User: How does a binder grip a mostly helical patch where valine and alanines offer little nonpolar surface, amid polar glutamines and lysines? The target is a dinitrogenase iron-molybdenum cofactor biosynthesis domain-containing protein from a Syntrophomonadaceae bacterium.

Target sequence: MKNIAICSSDDKPTAMVDGRFGRCPYFMVWNCDSSEFKSVENTGIDAAHGAGTGAAQVLLQNKVGAILTTRIGPKAFQVLNAAGIKVYQGQDDISVQELLEKYLNQQLQELKQPNN

Starting 82-residue minibinder: QTPREVAGKLVLFFHNELDKVETRKEKVEMAKKLLREFRELRAAVPAGGTLPVLVMGEILPVTKAAAAYMIRMSEEYIRQNQ

Modelled complex:
Amino acid sequence: MKNIAICSSDDKPTAMVDGRFGRCPYFMVWNCDSSEFKSVENTGIDAAHGAGTGAAQVLLQNKVGAILTTRIGPKAFQVLNAAGIKVYQGQDDISVQELLEKYLNQQLQELKQPNN
Amino acid sequence: QTPREVAGKLVLFFHNELDKVETRKEKVEMAKKLLREFRELRAAVPAGGTLPVLVMGEILPVTKAAAAYMIRMSEEYIRQNQ
């Protein structure tokens, strides 16, 4: 597992978290090996019948091993779980960088079921 | 692609197919159709190997285990929703 995705309101790590898994405009993807972020647009946001599954497809395409999100629905969770992508409970009132730091310090709880 | 990544894409495919219909009853019938297809797929995959399958525009190397996972998931959906 090398990449950590974080639901983000903008394309920078100083952006505030946007914990709506299916509707966040960006995922900030942290590469643990290089210690660098890249931004990935959530192209699944426009899927009228499956925004959460569209977002899950984006993560599958980006070699993500874990996602930090505040809310996630049952369909998206099932996709990520089958793919071996761990889901961790995020919070919306901090920046992407701050949430990543909490994750790296083992301060986030893994979600074992959907919470939306 | 790892077997887990393939399984995730198959689950995504399952939900995309169910979203083509509106009612719970229609979704259960779609799940039953997909269950039959996943059973045939599992039977067709070589022991210890993969079968290349076109799914959502991508050729996926499907294992028996990934197909079996989809069988179990389809069965659970039907049980919970019919």

Reply: It has to combine close packing with suitable polar partners, here through its first and third helices. All structures and binding outcomes that follow are computed, not measured. Substitutions are always in the binder, and the residues they contact are the target's.

User: The first round changes glycine 8 to methionine and tyrosine 69 to histidine. Gly8 grazes Leu60, Val79, Ala82 and Ala83, while Tyr69 packs against Ala82. Stronger or weaker?

Reply: Far weaker in the prediction, with no reliable bound arrangement. Methionine may not fit where glycine lets the helices approach closely, though either substitution could be responsible.

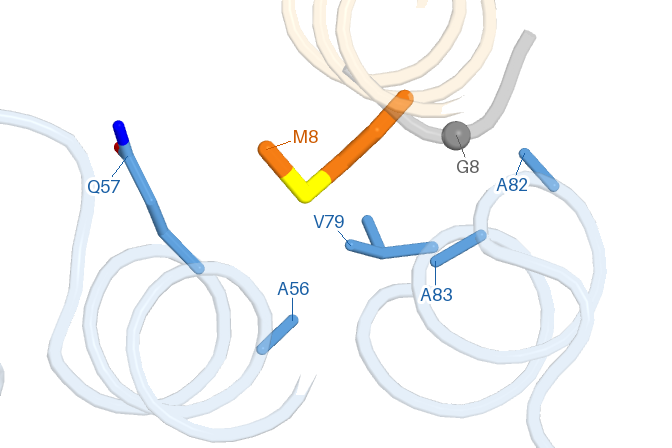
Glycine 8 to methionine near Val79, Ala82 and Ala83, with the old side chain gray, the new orange and target residues blue. Only one of the repeated predictions is pictured each time, with dashes for its possible hydrogen bonds; the text counts only contacts that most of the models share.

User: Before I order valine 11 to threonine with leucine 12 to tyrosine, do they hurt? Val11 touches Gln78, Val79 and Ala82; Leu12 touches Thr53, Gln57 and Val79.

Reply: Yes, predicted binding suffers badly, and the binder's placement becomes uncertain. Both add hydroxyls around Val79, which probably prefers nonpolar neighbors.

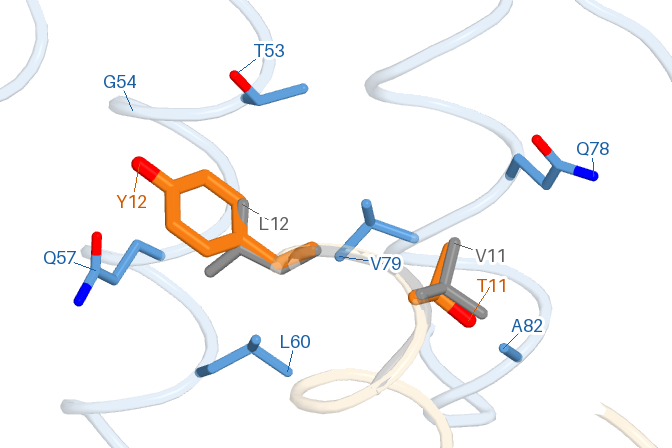
Valine 11 to threonine and leucine 12 to tyrosine, overlaid on the earlier pose near Gln57 and Val79.

User: Assess valine 11 to phenylalanine with aspartate 19 to serine. Asp19 rests against His49 and forms a salt bridge with Lys75.

Reply: Modelled binding drops sharply, with no dependable pose. The ring may crowd Val79, and serine cannot supply a charge for Lys75.

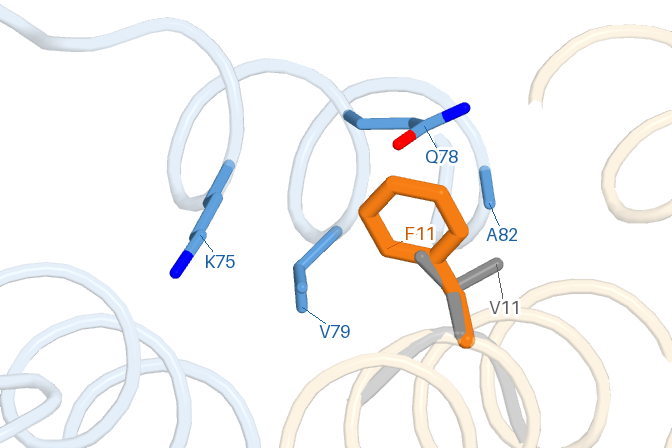
Valine 11 to phenylalanine, overlaid on the earlier pose near Gln78 and Val79.

User: Is binding impaired by arginine 4 to serine with methionine 73 to glutamine? Arg4 hydrogen-bonds to the Asn81 and Ala82 backbone and packs against Ala83; Met73 lies against Gln78.

Reply: Yes, severely, by prediction. Ser4 keeps only the Ala83 contact, and Gln73 has no consistent partner. Lost packing on Gln78 may matter, but the effects aren't separable.

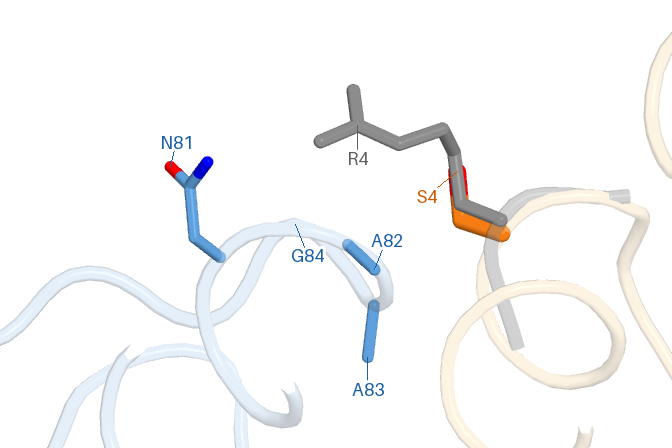
Arginine 4 to serine beside Asn81, Ala82 and Ala83.

User: What about arginine 4 to methionine with glycine 8 to valine, both facing Ala82 and Ala83?

Reply: Much weaker, it seems from the model, which finds no convincing pose. Branched valine plausibly needs more room than position 8 has.

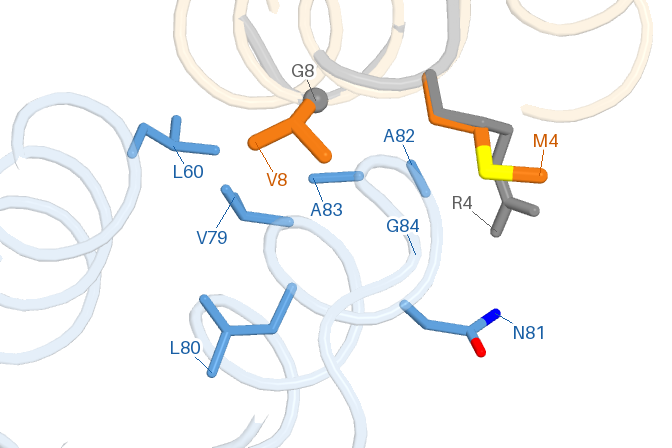
Arginine 4 to methionine and glycine 8 to valine, overlaid on the earlier pose near Ala82 and Ala83.

User: Would glycine 8 to methionine hurt alongside histidine 15 to lysine? His15 packs against Lys75 and hydrogen-bonds to Gln78.

Reply: Yes, expected binding falls steeply, and the docking is unresolved. Besides possible crowding at position 8, the new lysine may repel Lys75.

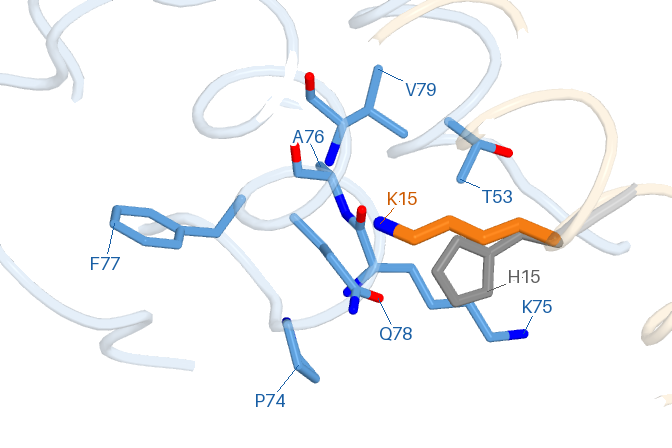
Histidine 15 to lysine, overlaid on the earlier pose near Lys75 and Gln78.

User: Assess alanine 7 to isoleucine with aspartate 19 to glutamate. Ala7 sits against Ala82, and Asp19 against His49 and Lys75.

Reply: Predicted binding suffers greatly. Ile7 only brushes Ala82, while Glu19 keeps both partners and adds a backbone hydrogen bond with His49. Poorer fit at position 7 is possible, but the contacts don't explain so large a loss.

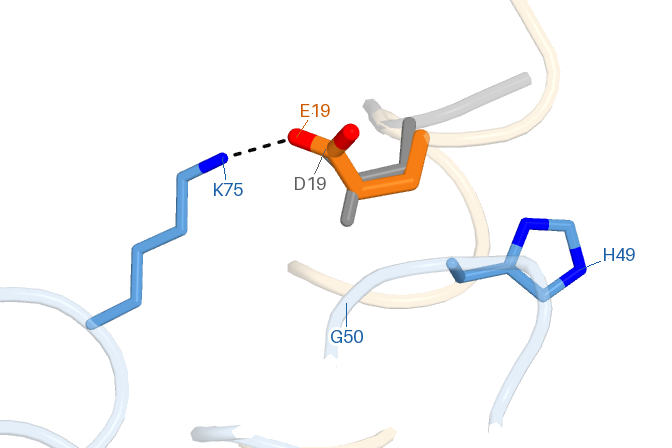
Aspartate 19 to glutamate beside His49 and Lys75.

User: Is binding impaired by leucine 12 to isoleucine with leucine 54 to glutamate? Leu12 meets Thr53, Gln57 and Val79; Leu54, on a strand, has no regular target contact.

Reply: No, it's predicted to improve, and this replaces the starting design as the current lead. Ile12 keeps the same partners, Glu54 stays off the interface, and Ala7 and Val11 stop packing against Ala82. These contacts don't account for the gain or assign it to either substitution.

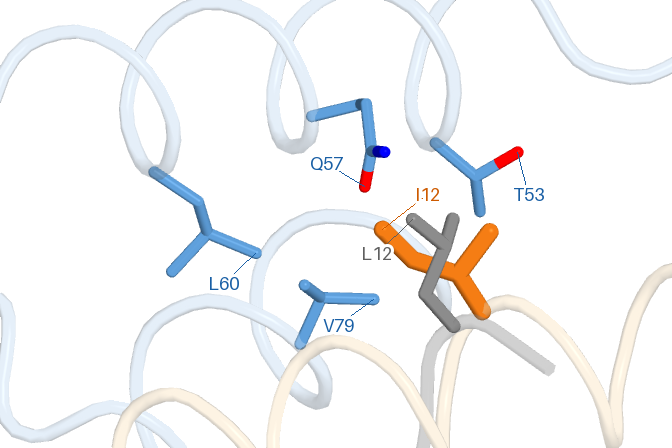
Leucine 12 to isoleucine among Thr53, Gln57 and Val79.

User: On that lead, is arginine 4 to glutamate with isoleucine 12 to tryptophan stronger or weaker? They alter the Asn81 backbone contact and the Val79 packing, respectively.

Reply: Far weaker, as computed, without a trustworthy pose. Tryptophan may be too bulky, and glutamate cannot donate hydrogen bonds to backbone carbonyls.

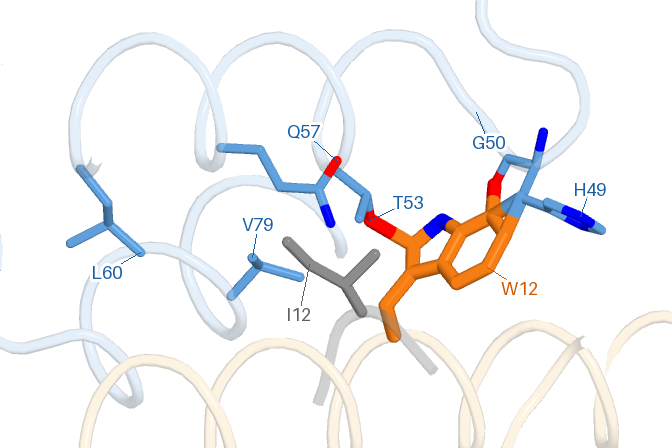
Isoleucine 12 to tryptophan near Thr53, Gln57 and Val79.

User: Before I order isoleucine 12 to lysine with histidine 15 to glutamine, do they hurt? Those positions cover Val79 and Lys75.

Reply: Yes, the prediction is much poorer, and no clear complex emerges. Burying a charge beside Val79 would likely be costly.

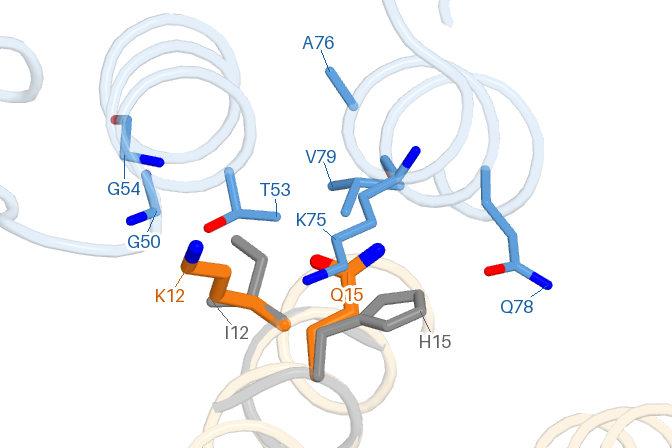
Isoleucine 12 to lysine and histidine 15 to glutamine, overlaid on the earlier pose near Lys75 and Val79.

User: Assess arginine 4 to asparagine with histidine 15 to glutamate. The old residues hydrogen-bond to the target's backbone and Gln78, respectively.

Reply: Modelled binding suffers. Asn4 packs against Ala83, Glu15 against Lys75, and Ala7 regains Ala82. Both positions lose their hydrogen bonds, and Glu15 forms no salt bridge to compensate, which may explain the decline.

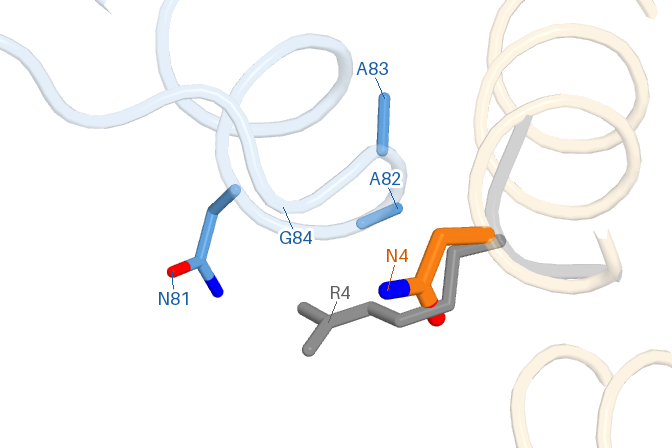
Arginine 4 to asparagine beside Asn81, Ala82 and Ala83.

User: Is binding impaired by arginine 4 to tyrosine with valine 11 to alanine? Arg4 reaches Ala83, and Val11 now covers Gln78 and Val79.

Reply: Yes, heavily in the prediction, leaving the pose undetermined. Alanine may leave a gap over Val79.

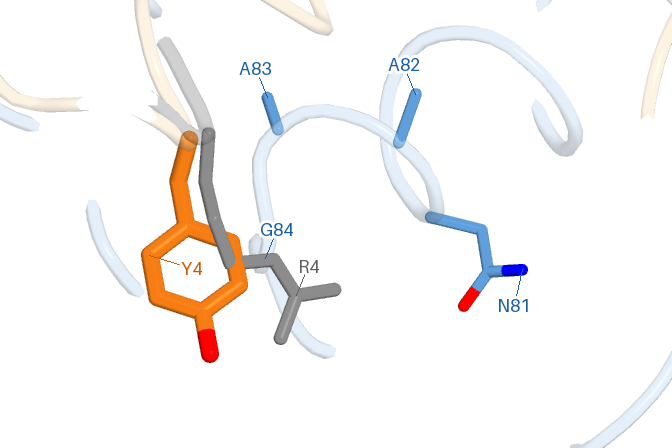
Arginine 4 to tyrosine near Asn81, Ala82 and Ala83.

User: Stronger or weaker with glutamate 5 to glutamine and glycine 8 to threonine? Glu5 forms a salt bridge with Lys63, and Gly8 still skims Val79.

Reply: Much weaker by prediction, with no credible docking. Glutamine removes the charge pairing, and threonine again adds bulk at position 8; either could contribute.

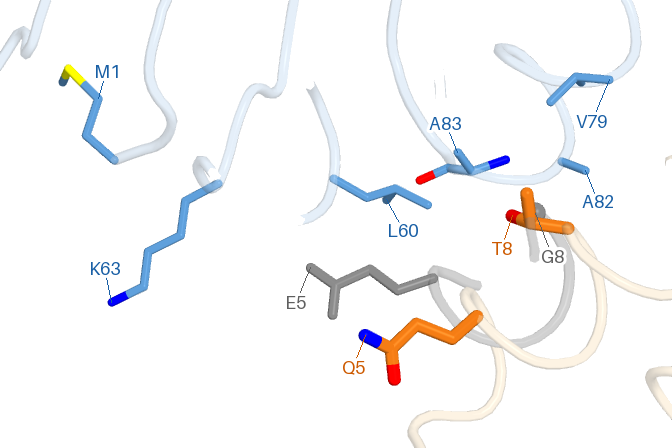
Glutamate 5 to glutamine and glycine 8 to threonine near Lys63, Val79 and Ala83.

User: Would histidine 15 to phenylalanine with alanine 47 to glutamate hurt? His15 engages Lys75 and Gln78; Ala47, in a loop, has no lasting contact.

Reply: No, the predicted effect is essentially neutral, so the current lead stays. Phe15 packs against Thr53, Lys75 and Gln78, while Glu47 finds no partner. Ala7 regains Ala82, and Ile12 loses Thr53. Ring packing may offset the missing hydrogen bond.

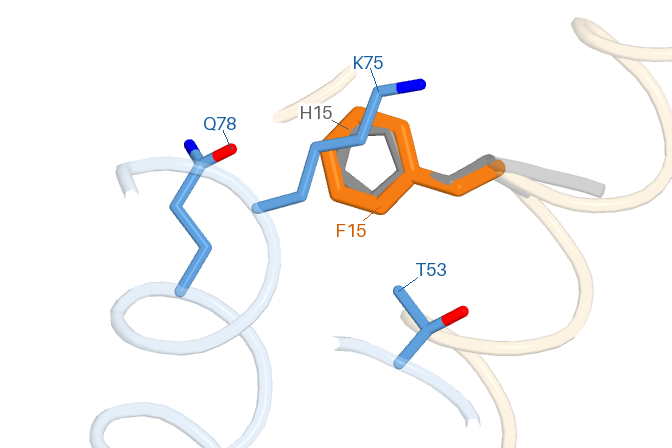
Histidine 15 to phenylalanine among Thr53, Lys75 and Gln78.

User: Assess valine 11 to isoleucine with tyrosine 69 to phenylalanine. Val11 lies on Gln78 and Val79, and Tyr69 on Ala82.

Reply: Computed binding worsens greatly. Ile11 keeps both partners and His15 gains Thr53, but Phe69 loses steady contact. Tyrosine's hydroxyl may provide needed reach, or isoleucine may fit less well.

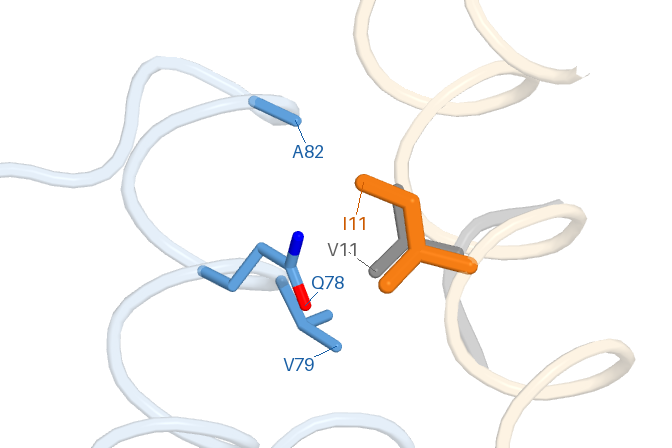
Valine 11 to isoleucine beside Gln78, Val79 and Ala82.

User: Is binding impaired by arginine 4 to asparagine with methionine 73 to phenylalanine? Arg4 has its backbone hydrogen bonds, and Met73 now only grazes Gln78.

Reply: No, it's enhanced in the prediction, making this the current lead. Asn4 gives up those bonds but touches Ala83, Phe73 packs against Gln78, and Ala7 regains Ala82. The ring plausibly supplies useful surface, though neither substitution is isolated. Since Asn4 also appears in the weaker Glu15 variant, that loss may owe more to Glu15.

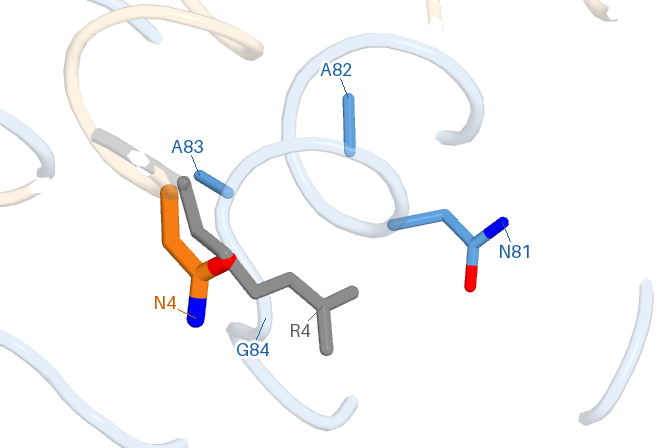
Arginine 4 to asparagine near Asn81, Ala82 and Ala83.

User: Stronger or weaker with histidine 15 to serine and tyrosine 69 to arginine? His15 still engages Lys75 and Gln78, and Tyr69 rests on Ala82.

Reply: Far weaker, the model suggests. Ser15 only skims Thr53 and Lys75, while Arg69 hydrogen-bonds to the Ala82 backbone. That bond apparently cannot replace the packing of two rings.

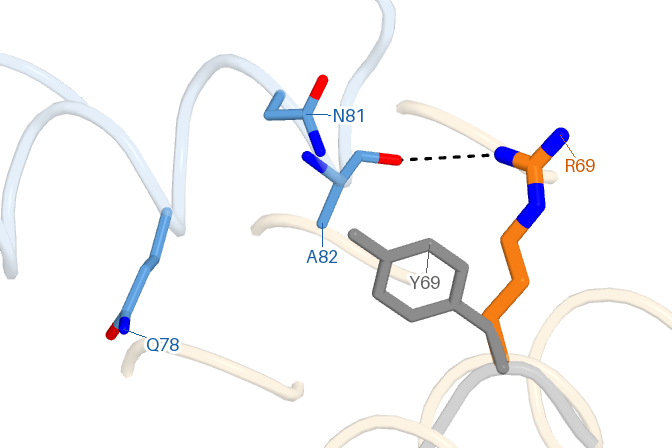
Tyrosine 69 to arginine beside Gln78, Asn81 and Ala82.

User: Which design is best overall?

Reply: The one carrying Asn4, Ile12, Glu54 and Phe73. It is predicted to bind far better than the start, with a confidently modelled interface.

Final sequence: QTPNEVAGKLVIFFHNELDKVETRKEKVEMAKKLLREFRELRAAVPAGGTLPVEVMGEILPVTKAAAAYMIRFSEEYIRQNQ

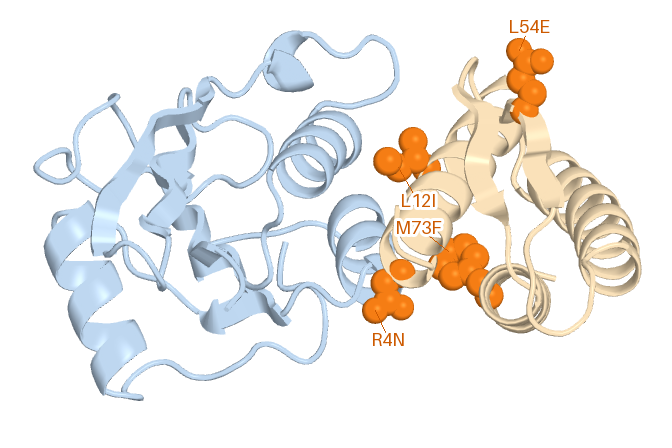
The whole final complex, with the target pale blue, the binder pale orange and side chains that differ from the start as orange spheres.

User: What does this target want from a binder?

Reply: The predictions favor a close fit along the target's Lys75 to Ala83 stretch, although paired substitutions leave each preference an inference. On the binder's first helix, that means small Ala7 against Ala82, glycine at position 8, and aliphatic Val11 and Ile12 over Val79. Position 15 suits a ring, histidine or phenylalanine, and Asp19 supplies an acid for Lys75. Asn4 can cover Ala83 without arginine's hydrogen bonds. On the third helix, the predictions favor Tyr69 against Ala82 and Phe73 against Gln78.

They argue against any enlargement at position 8, large aromatics or polar groups at 11 and 12, and giving up the ring at 15 or the tyrosine at 69.